A binder to this imelysin family protein from Gammaproteobacteria faced a familiar chemical problem. The site, built mostly from helices, mixed leucines, valines and aromatic rings with serines, asparagines and histidines. Covering the nonpolar groups could release water favorably, but any polar group buried alongside them would need a new partner.

Target sequence: PVVSGAGRVVKETEPSLSSLEASLISAQTVWTGVDNKGLRSLLPAEQKPLADKIDAAYATSRKLLSELKPPLVDLLATDAGREQLNAFYDSLNAVHRLHEGELAKALGIQLGFNANDGD

Starting binder, 90 residues: SDASLSISLERLDDGTVKVEIEFDNDGEKFTNSFVIDDEDADEFEEFAEKAQELFDKIKEDDGPDDAEALVLAVLIIFKIEKSYLKNLLR

Predicted starting complex, target first:
Amino acid sequence: PVVSGAGRVVKETEPSLSSLEASLISAQTVWTGVDNKGLRSLLPAEQKPLADKIDAAYATSRKLLSELKPPLVDLLATDAGREQLNAFYDSLNAVHRLHEGELAKALGIQLGFNANDGD
Amino acid sequence: SDASLSISLERLDDGTVKVEIEFDNDGEKFTNSFVIDDEDADEFEEFAEKAQELFDKIKEDDGPDDAEALVLAVLIIFKIEKSYLKNLLR
């Protein structure tokens, strides 16, 4: 719970930033795995360009996240701050689409999603 | 070859919803929690129920399926994280 006596809305924003980072690291760890036992290790050698693309997409998302200055609500007050948040969102979308599309296809995975469930 | 996914939502007193994600793959455990606004809670709950059903169905099928489970877990994480940012940018 947020305690107003301890701070304005900073506590709510700070947990949100740390949660975004933890979630992104969790997804990246599934991708790389402990001892290289993650999804990346399942791609055959001829799919190295795809593996490199996904590595780069995660690196972009991690970099953009590291550049966000808490509290995140302050970023909403400026065009530049909103552009930072939108760039981060777009970078997450890029990683998401690579897993859902190219990676799933390369691994021969049928995920069962359809247009009716897409949103 | 043994994976489990658990997503739970808990409504907090301040009107927000705590999301807890636990994913365990063959002894490697990932746990994470974060908070979303109440207005996104029903959407997340519906998404989480669908994702859990799909995950369980994939686990019941013969074969592959740690890779499918891992891909699905990643998709769930990104859907939730993107939804949080969308709510923040609203």
């Amino acid at each position: 719970p947020v305690v107003s006596g301890a701070g304005r809305v900073v506590k709510e924003t700070e947990p949100s930033l740390s949660s975004l980072e933890a979630s992104l690291i969790s997804a990246q760890t599934v991708w790389t795995g402990v001892d290289n036992k993650g999804l990346r290790s399942l791609l055959p050698a001829e799919q190295k360009p795809l593996a490199d693309k996904i590595d780069a997409a995660y690196a972009t998302s991690r970099k953009l996240l590291s550049e966000l200055k808490p509290p995140l609500v302050d970023l909403l007050a400026t065009d530049a701050g909103r552009e930072q948040l939108n760039a981060f969102y777009d970078s997450l979308n890029a990683v998401h689409r690579l897993h859902e599309g190219e990676l799933a296809k390369a691994l021969g995975i049928q995920l069962g999603f359809n247009a009716n469930d897409g949103d | 070859s043994d994976a489990s996914l658990s997503i739970s939502l808990e409504r907090l007193d301040d009107g927000t919803v705590k999301v807890e994600i636990e994913f365990d793959n063959d002894g490697e455990k990932f746990t994470n929690s974060f908070v979303i606004d109440d207005e996104d809670a029903d959407e997340f709950e519906e998404f989480a129920e669908k994702a859990q059903e799909l995950f369980d169905k994939i686990k019941e099928d013969d074969g592959p399926d740690d890779a499918e489970a891992l891909v699905l877990a990643v998709l769930i994480i990104f859907k939730i994280e993107k939804s949080y940012l969308k709510n923040l940018l609203r």

The binder met the site mainly through its second helix and third strand. Every structure and outcome described here was computed, and none was measured. Each trial altered the baseline, the best design up to that point.

The first trial made V35I in the third strand, where Val35 had no steady contact with the target. The prediction read as a non-event for binding. Isoleucine found no partner either, so its extra carbon probably had nothing to bury.

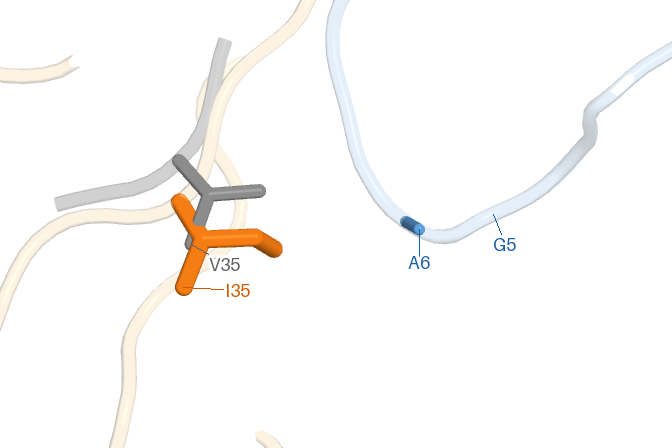
V35I near target Gly5 and Ala6, with the old binder laid onto the new pose, the old side chain gray, the new one orange and target residues blue. In every panel, a dashed line is a polar contact in that particular model; the text goes by what most predictions agree on, which may be fewer bonds.

The second trial combined N32Y, E43Y, K79T and E81Q. Binder Asn32 had touched target Ala22 and hydrogen-bonded to Ser23, while Glu81 lay against target Leu20 and Leu92. Lys79 only grazed the target, and Glu43 had no steady contact. With these in place, modelled binding was about the same. The pose shifted, Tyr32 rested on target Ser23 without the hydrogen bond, and Gln81 bonded to the backbone of target Leu20. Gains and losses may have cancelled.

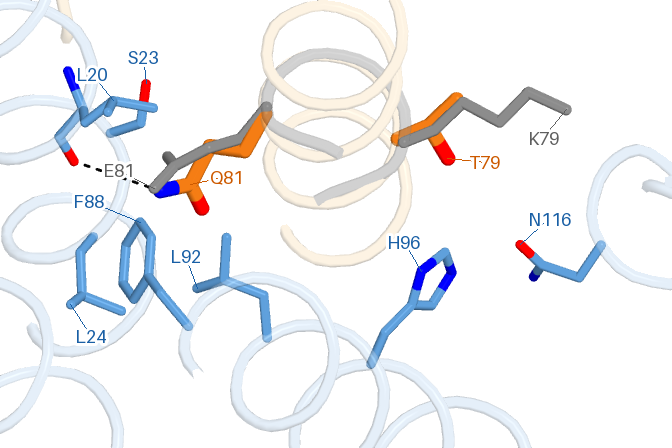
E81Q and K79T with target Leu20, Ser23, Leu92 and His96.

Next came F30M, at a third-strand ring that lay on target Val30. Affinity was expected to stay put. Methionine kept that contact and reached target Ser26, suggesting that a flexible nonpolar chain could stand in for the ring.

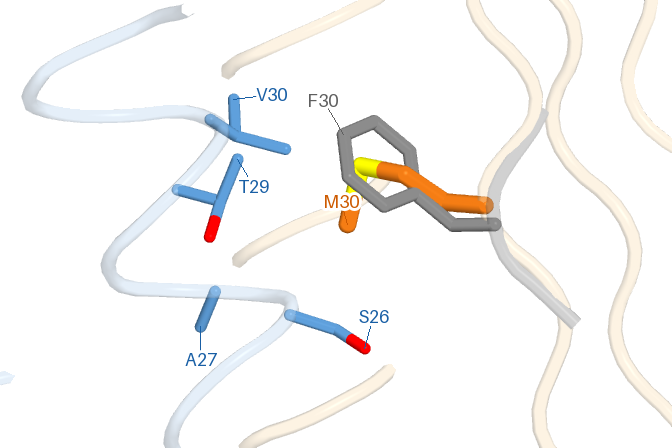
F30M with target Ser26 and Val30.

L88V shortened a second-helix leucine that touched target Leu72, Leu76 and Leu85. The variant was predicted to associate about as readily as the baseline. The pose shifted and valine retained only Leu76, so full coverage of this patch appeared dispensable.

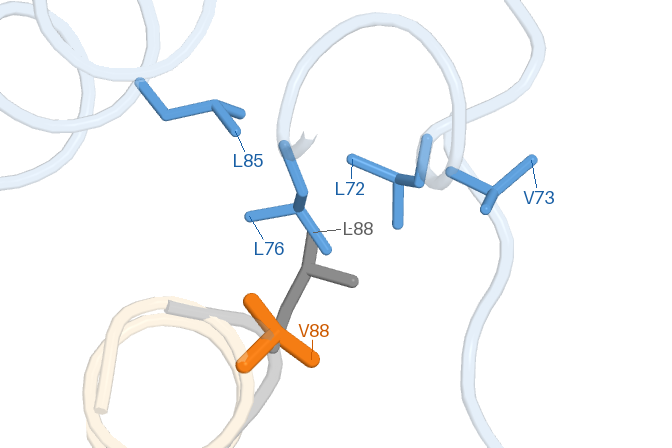
L88V with target Leu72, Leu76 and Leu85.

L54E put an acid in the first helix, where leucine had rested against target Phe113. By the model's reckoning, this was a far stronger binder, and it became the baseline. Glutamate still lay against Phe113, while binder Leu72 gained target Leu111 and binder Ile77 lost target Ala27. These small differences did not explain so large an effect.

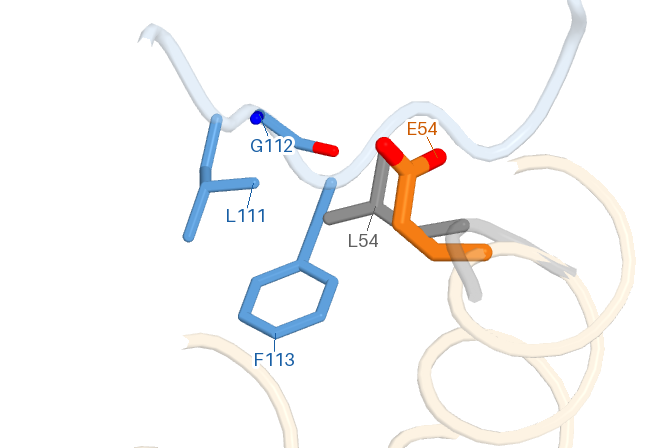
L54E with target Leu111, Gly112 and Phe113.

K82V replaced a second-helix lysine that lay along target Tyr89, Leu92, Asn93 and His96, hydrogen-bonding to the last two. Predicted binding after the change was reduced. Valine kept the first three contacts but neither hydrogen bond, and binder Tyr84 lost its bond to target Ser16. Lysine probably suited this mixed surface by offering a hydrocarbon stem with a polar tip.

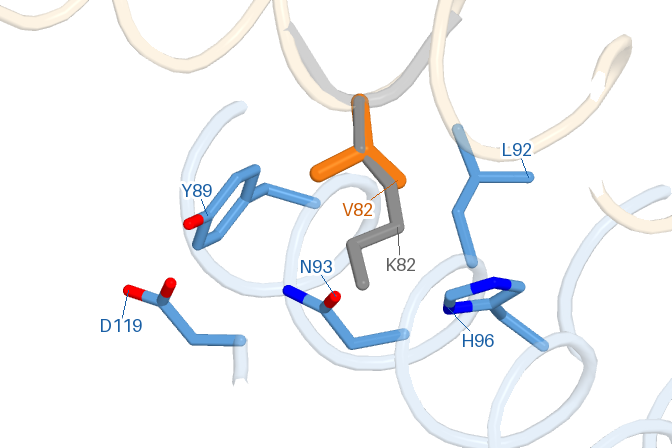
K82V with target Tyr89, Leu92, Asn93 and His96.

The seventh trial joined L75F, Y84R, L85F and R90K. In the second helix, Leu75 had touched target His96, His99 and Glu100, Tyr84 had engaged target Ser16 and Leu20, and Leu85 had met target Phe88 and Tyr89. The binder's terminal Arg90 merely brushed target Arg82. The set amounted to a large predicted loss. No reliable pose emerged, and although crowding by two new rings was plausible, no single change could be blamed.

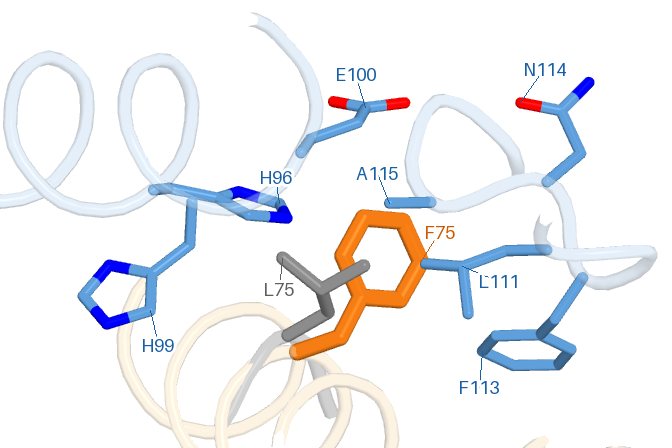
L75F with target His96, His99 and Glu100.

F23W enlarged a second-strand ring that sat on target Val30. With tryptophan in place, the modelled binder plausibly held the target less well. The indole scarcely reached Val30, perhaps because it could not settle where phenylalanine had fitted.

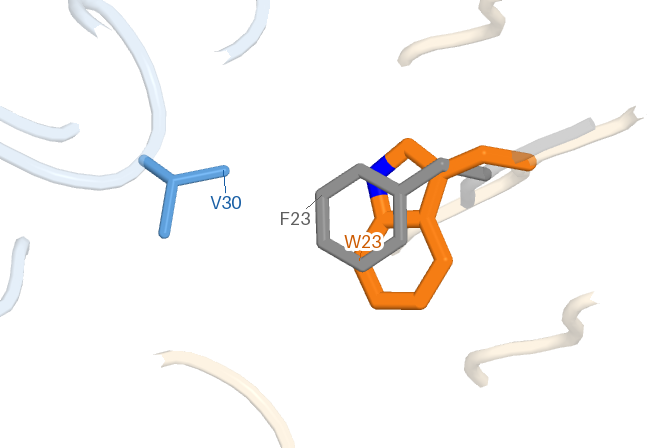
F23W with target Val30.

F23D, A51I, A67R and R90Y came together. Binder Phe23 had covered target Val30, whereas the others made glancing contacts: Ala51 with target Phe113, Ala67 with Leu39, Leu42 and Ile109, and Arg90 with Arg82. Affinity was expected to fall sharply. The complex could not be placed with confidence. Two new charges beside nonpolar patches may have been costly, though neither was tested alone.

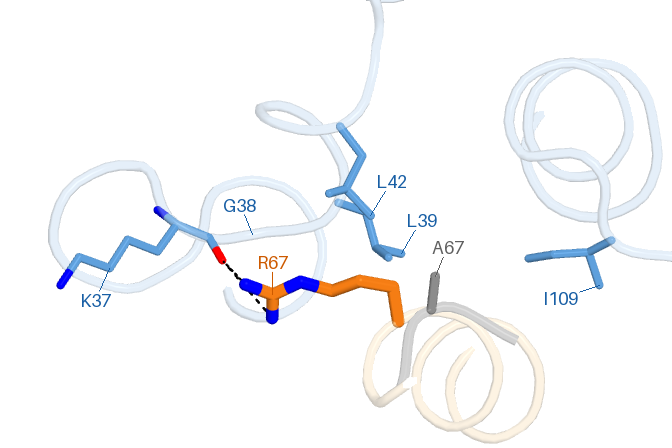
A67R with target Leu39, Leu42 and Ile109.

V71F altered a second-helix valine set against target Leu39 and Ile109. The variant was predicted to associate less readily than the baseline. The ring added target His99, Leu103, Ala104 and Leu111, but binder Phe23 lost target Val30. Extra bulk here may have disturbed the fit elsewhere.

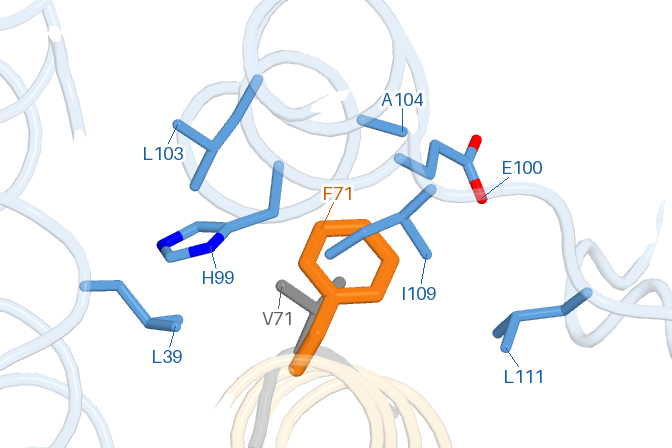
V71F with target Leu39, His99, Leu103, Ala104, Ile109 and Leu111.

I58N changed a first-helix isoleucine that only skimmed target Leu111. The model reckoned this a weaker binder. Asparagine made no steady contact, and binder Tyr84 lost target Ser16, although a few contacts appeared elsewhere. Isoleucine may have mattered chiefly to the binder's own packing.

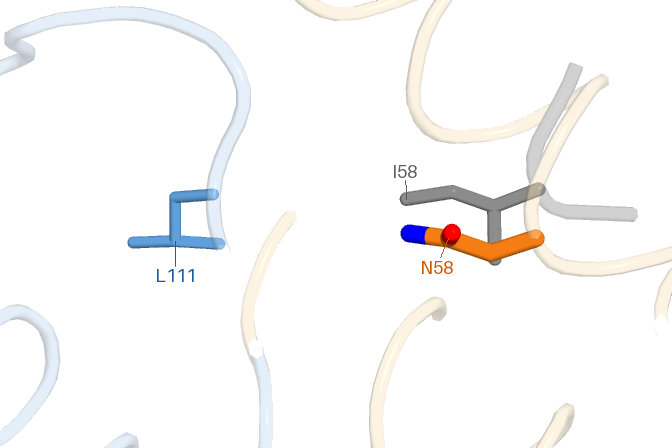
I58N with target Leu111.

The twelfth trial made E68D, E81R, L85E and L88Y along the second helix. The old residues had touched, respectively, target Ile109 and Leu111, Leu20 and Ser23, Phe88 and Tyr89, and Leu72 and Leu76. Computed binding afterward was greatly reduced. No dependable pose remained to interpret, though a carboxylate facing two aromatic rings was one possible burden.

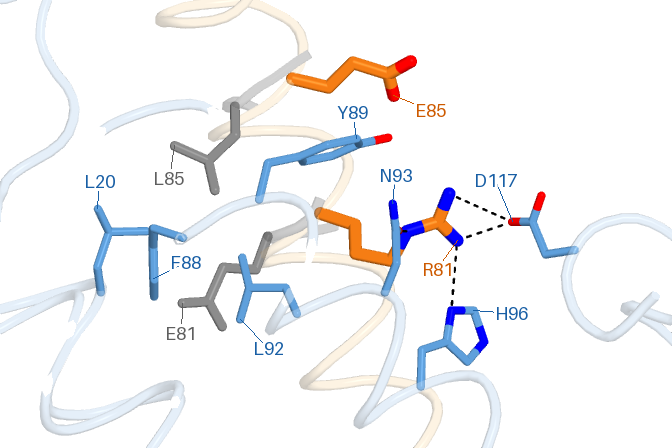
E81R and L85E with target Leu20, Phe88, Tyr89 and Leu92.

I77A trimmed a second-helix side chain resting on target Ser23. The prediction marked a loss for binding. Alanine hardly reached the serine, and binder Phe23 lost target Val30, suggesting that isoleucine had filled useful space.

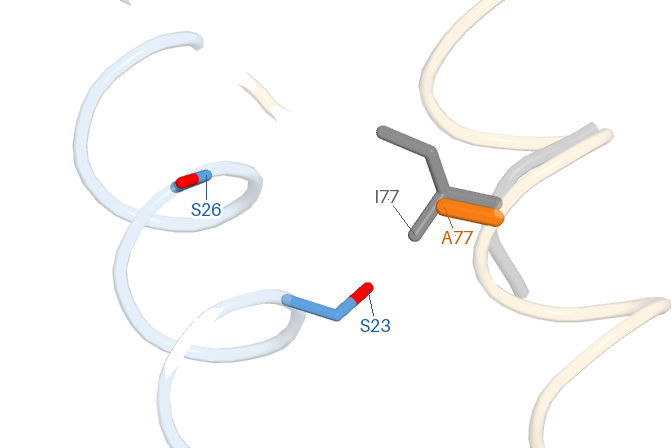
I77A with target Ser23 and Ser26.

The fourteenth trial combined T16N, V35I, E53K and E81M. Binder Thr16 and Val35 had grazed target Lys11, Glu53 had no steady contact, and Glu81 lay on target Leu20 and Ser23. With these in place, modelled binding was better, and all four entered the baseline. Met81 kept both contacts and added target Leu24 and Leu92, while the other three made little or none. Replacing a charge among leucines with a nonpolar chain was an attractive explanation, but no variant isolated it.

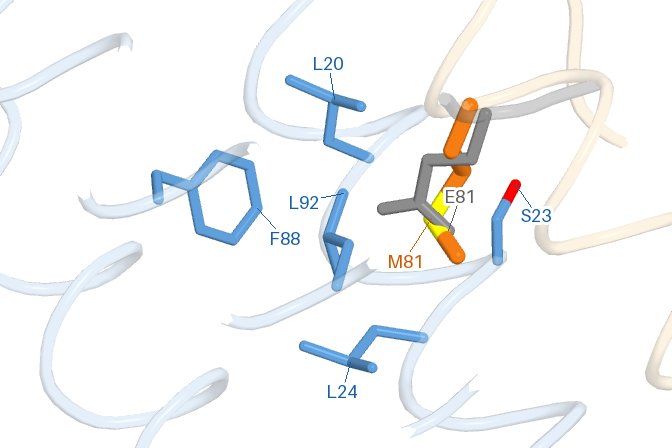
E81M with target Leu20, Ser23, Leu24 and Leu92.

E28L replaced a third-strand glutamate that lightly touched target Thr29 and Val34. Affinity was expected to decrease. Leucine settled on target Thr29 and Val30, while binder Phe23 lost Val30 and Leu75 lost target His96. The new contact may simply have displaced an existing one.

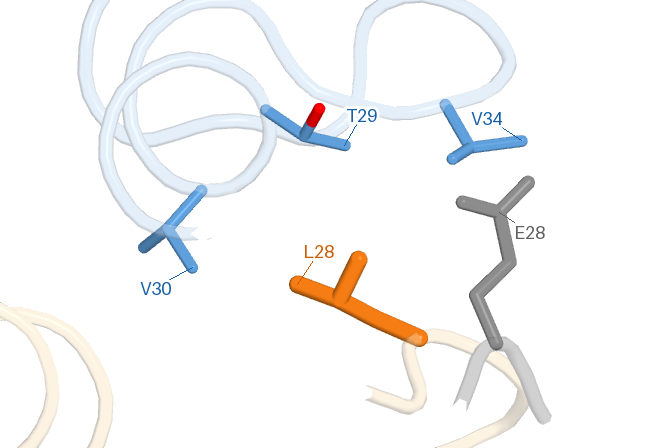
E28L with target Thr29, Val30 and Val34.

A67P changed the second-helix alanine at the fringe of target Leu39, Leu42 and Ile109. The variant was predicted to associate far less readily than the baseline. Proline pressed on target Leu42, Leu107 and Ile109, the pose shifted, and binder Ser33 lost its backbone hydrogen bond to target Ser19. A larger, rigid residue here probably tilted the binder and loosened its third strand.

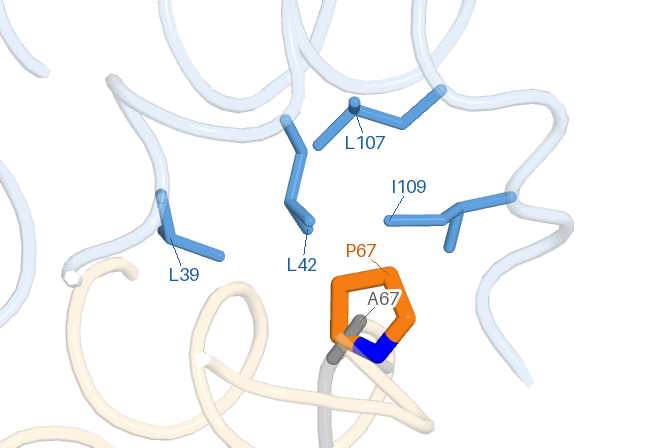
A67P with target Leu39, Leu42, Leu107 and Ile109.

L85R placed a charge where the second-helix leucine had met target Phe88 and Tyr89. By the model's reckoning, this was a much weaker binder. Arginine hydrogen-bonded to target Asn86 and kept Tyr89 but gave up Phe88, and several other binder residues lost contacts. The new bond apparently could not repay the lost nonpolar fit.

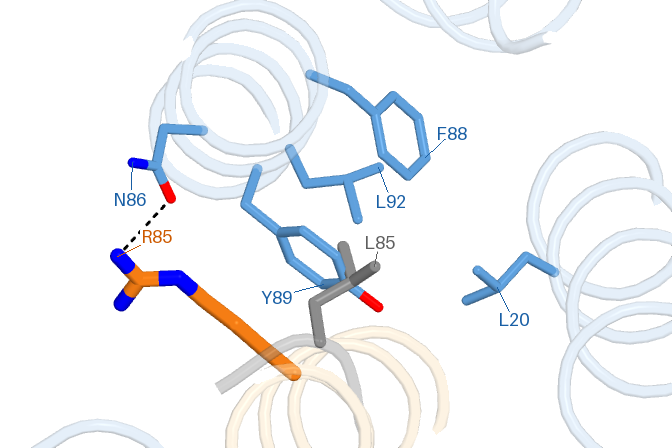
L85R with target Asn86, Phe88 and Tyr89.

E68A, V71L, K82L and L88M were tried together in the second helix. Glu68 had touched target Ile109, Val71 target Leu39 and Ile109, and Leu88 target Leu72 and Leu76. Lys82 had hydrogen-bonded to target Asn93 and His96. Predicted binding after these changes was reduced. Ala68 and Met88 kept their partners, Leu71 reached more, and Leu82 covered the lysine's site without its hydrogen bonds. This echoed K82V and V71F, though the contributions could not be separated.

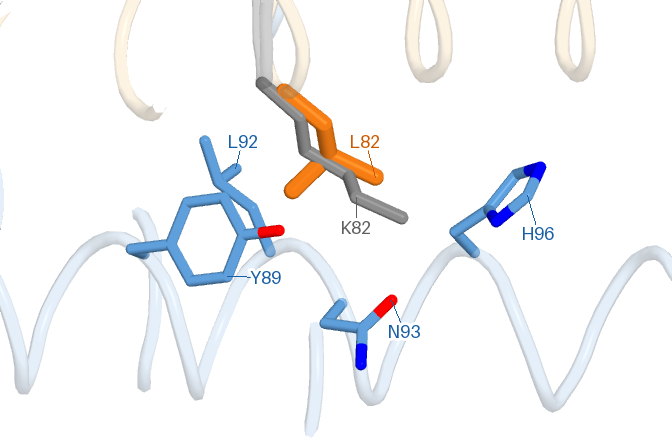
K82L with target Tyr89, Leu92, Asn93 and His96.

The best design was therefore that of the fourteenth trial, carrying T16N, V35I, E53K, L54E and E81M. It was predicted to bind far better than the starting design, with a confidently modelled interface.

Final binder: SDASLSISLERLDDGNVKVEIEFDNDGEKFTNSFIIDDEDADEFEEFAEKAQKEFDKIKEDDGPDDAEALVLAVLIIFKIMKSYLKNLLR

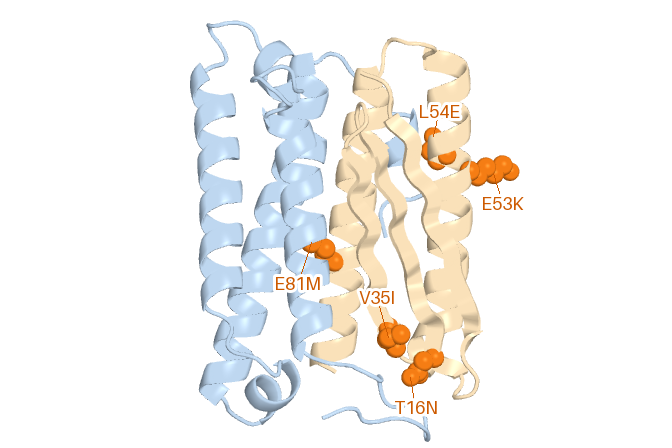
The final complex, with the target pale blue, the binder pale orange and side chains that differ from the start as orange spheres.

The predictions favored a largely nonpolar face on the binder's second helix. Leu70, Val74, Leu75 and Phe78 formed much of it, with Phe78 set among target Leu24, Tyr58, Leu92, Val95 and His96, though none was varied alone. Around them, the preferences were for a small residue at binder position 67, compact valine at 71, isoleucine at 77, leucine at 85 and, tentatively, methionine at 81. Beyond that helix, they were for phenylalanine at 23, isoleucine at 58 and glutamate at 28 and 54, while positions 30, 35 and 88 tolerated conservative changes.

The favored design also paired polar groups, with binder Lys82 bonding to target Asn93 and His96, Tyr84 to Ser16, Asn32 to Ser23 and the Ser33 backbone to Ser19. The predictions argued against stripping the polar tip from position 82, putting a charge at 85 or proline at 67, and adding bulk at 23 or 71 merely to touch more of the target.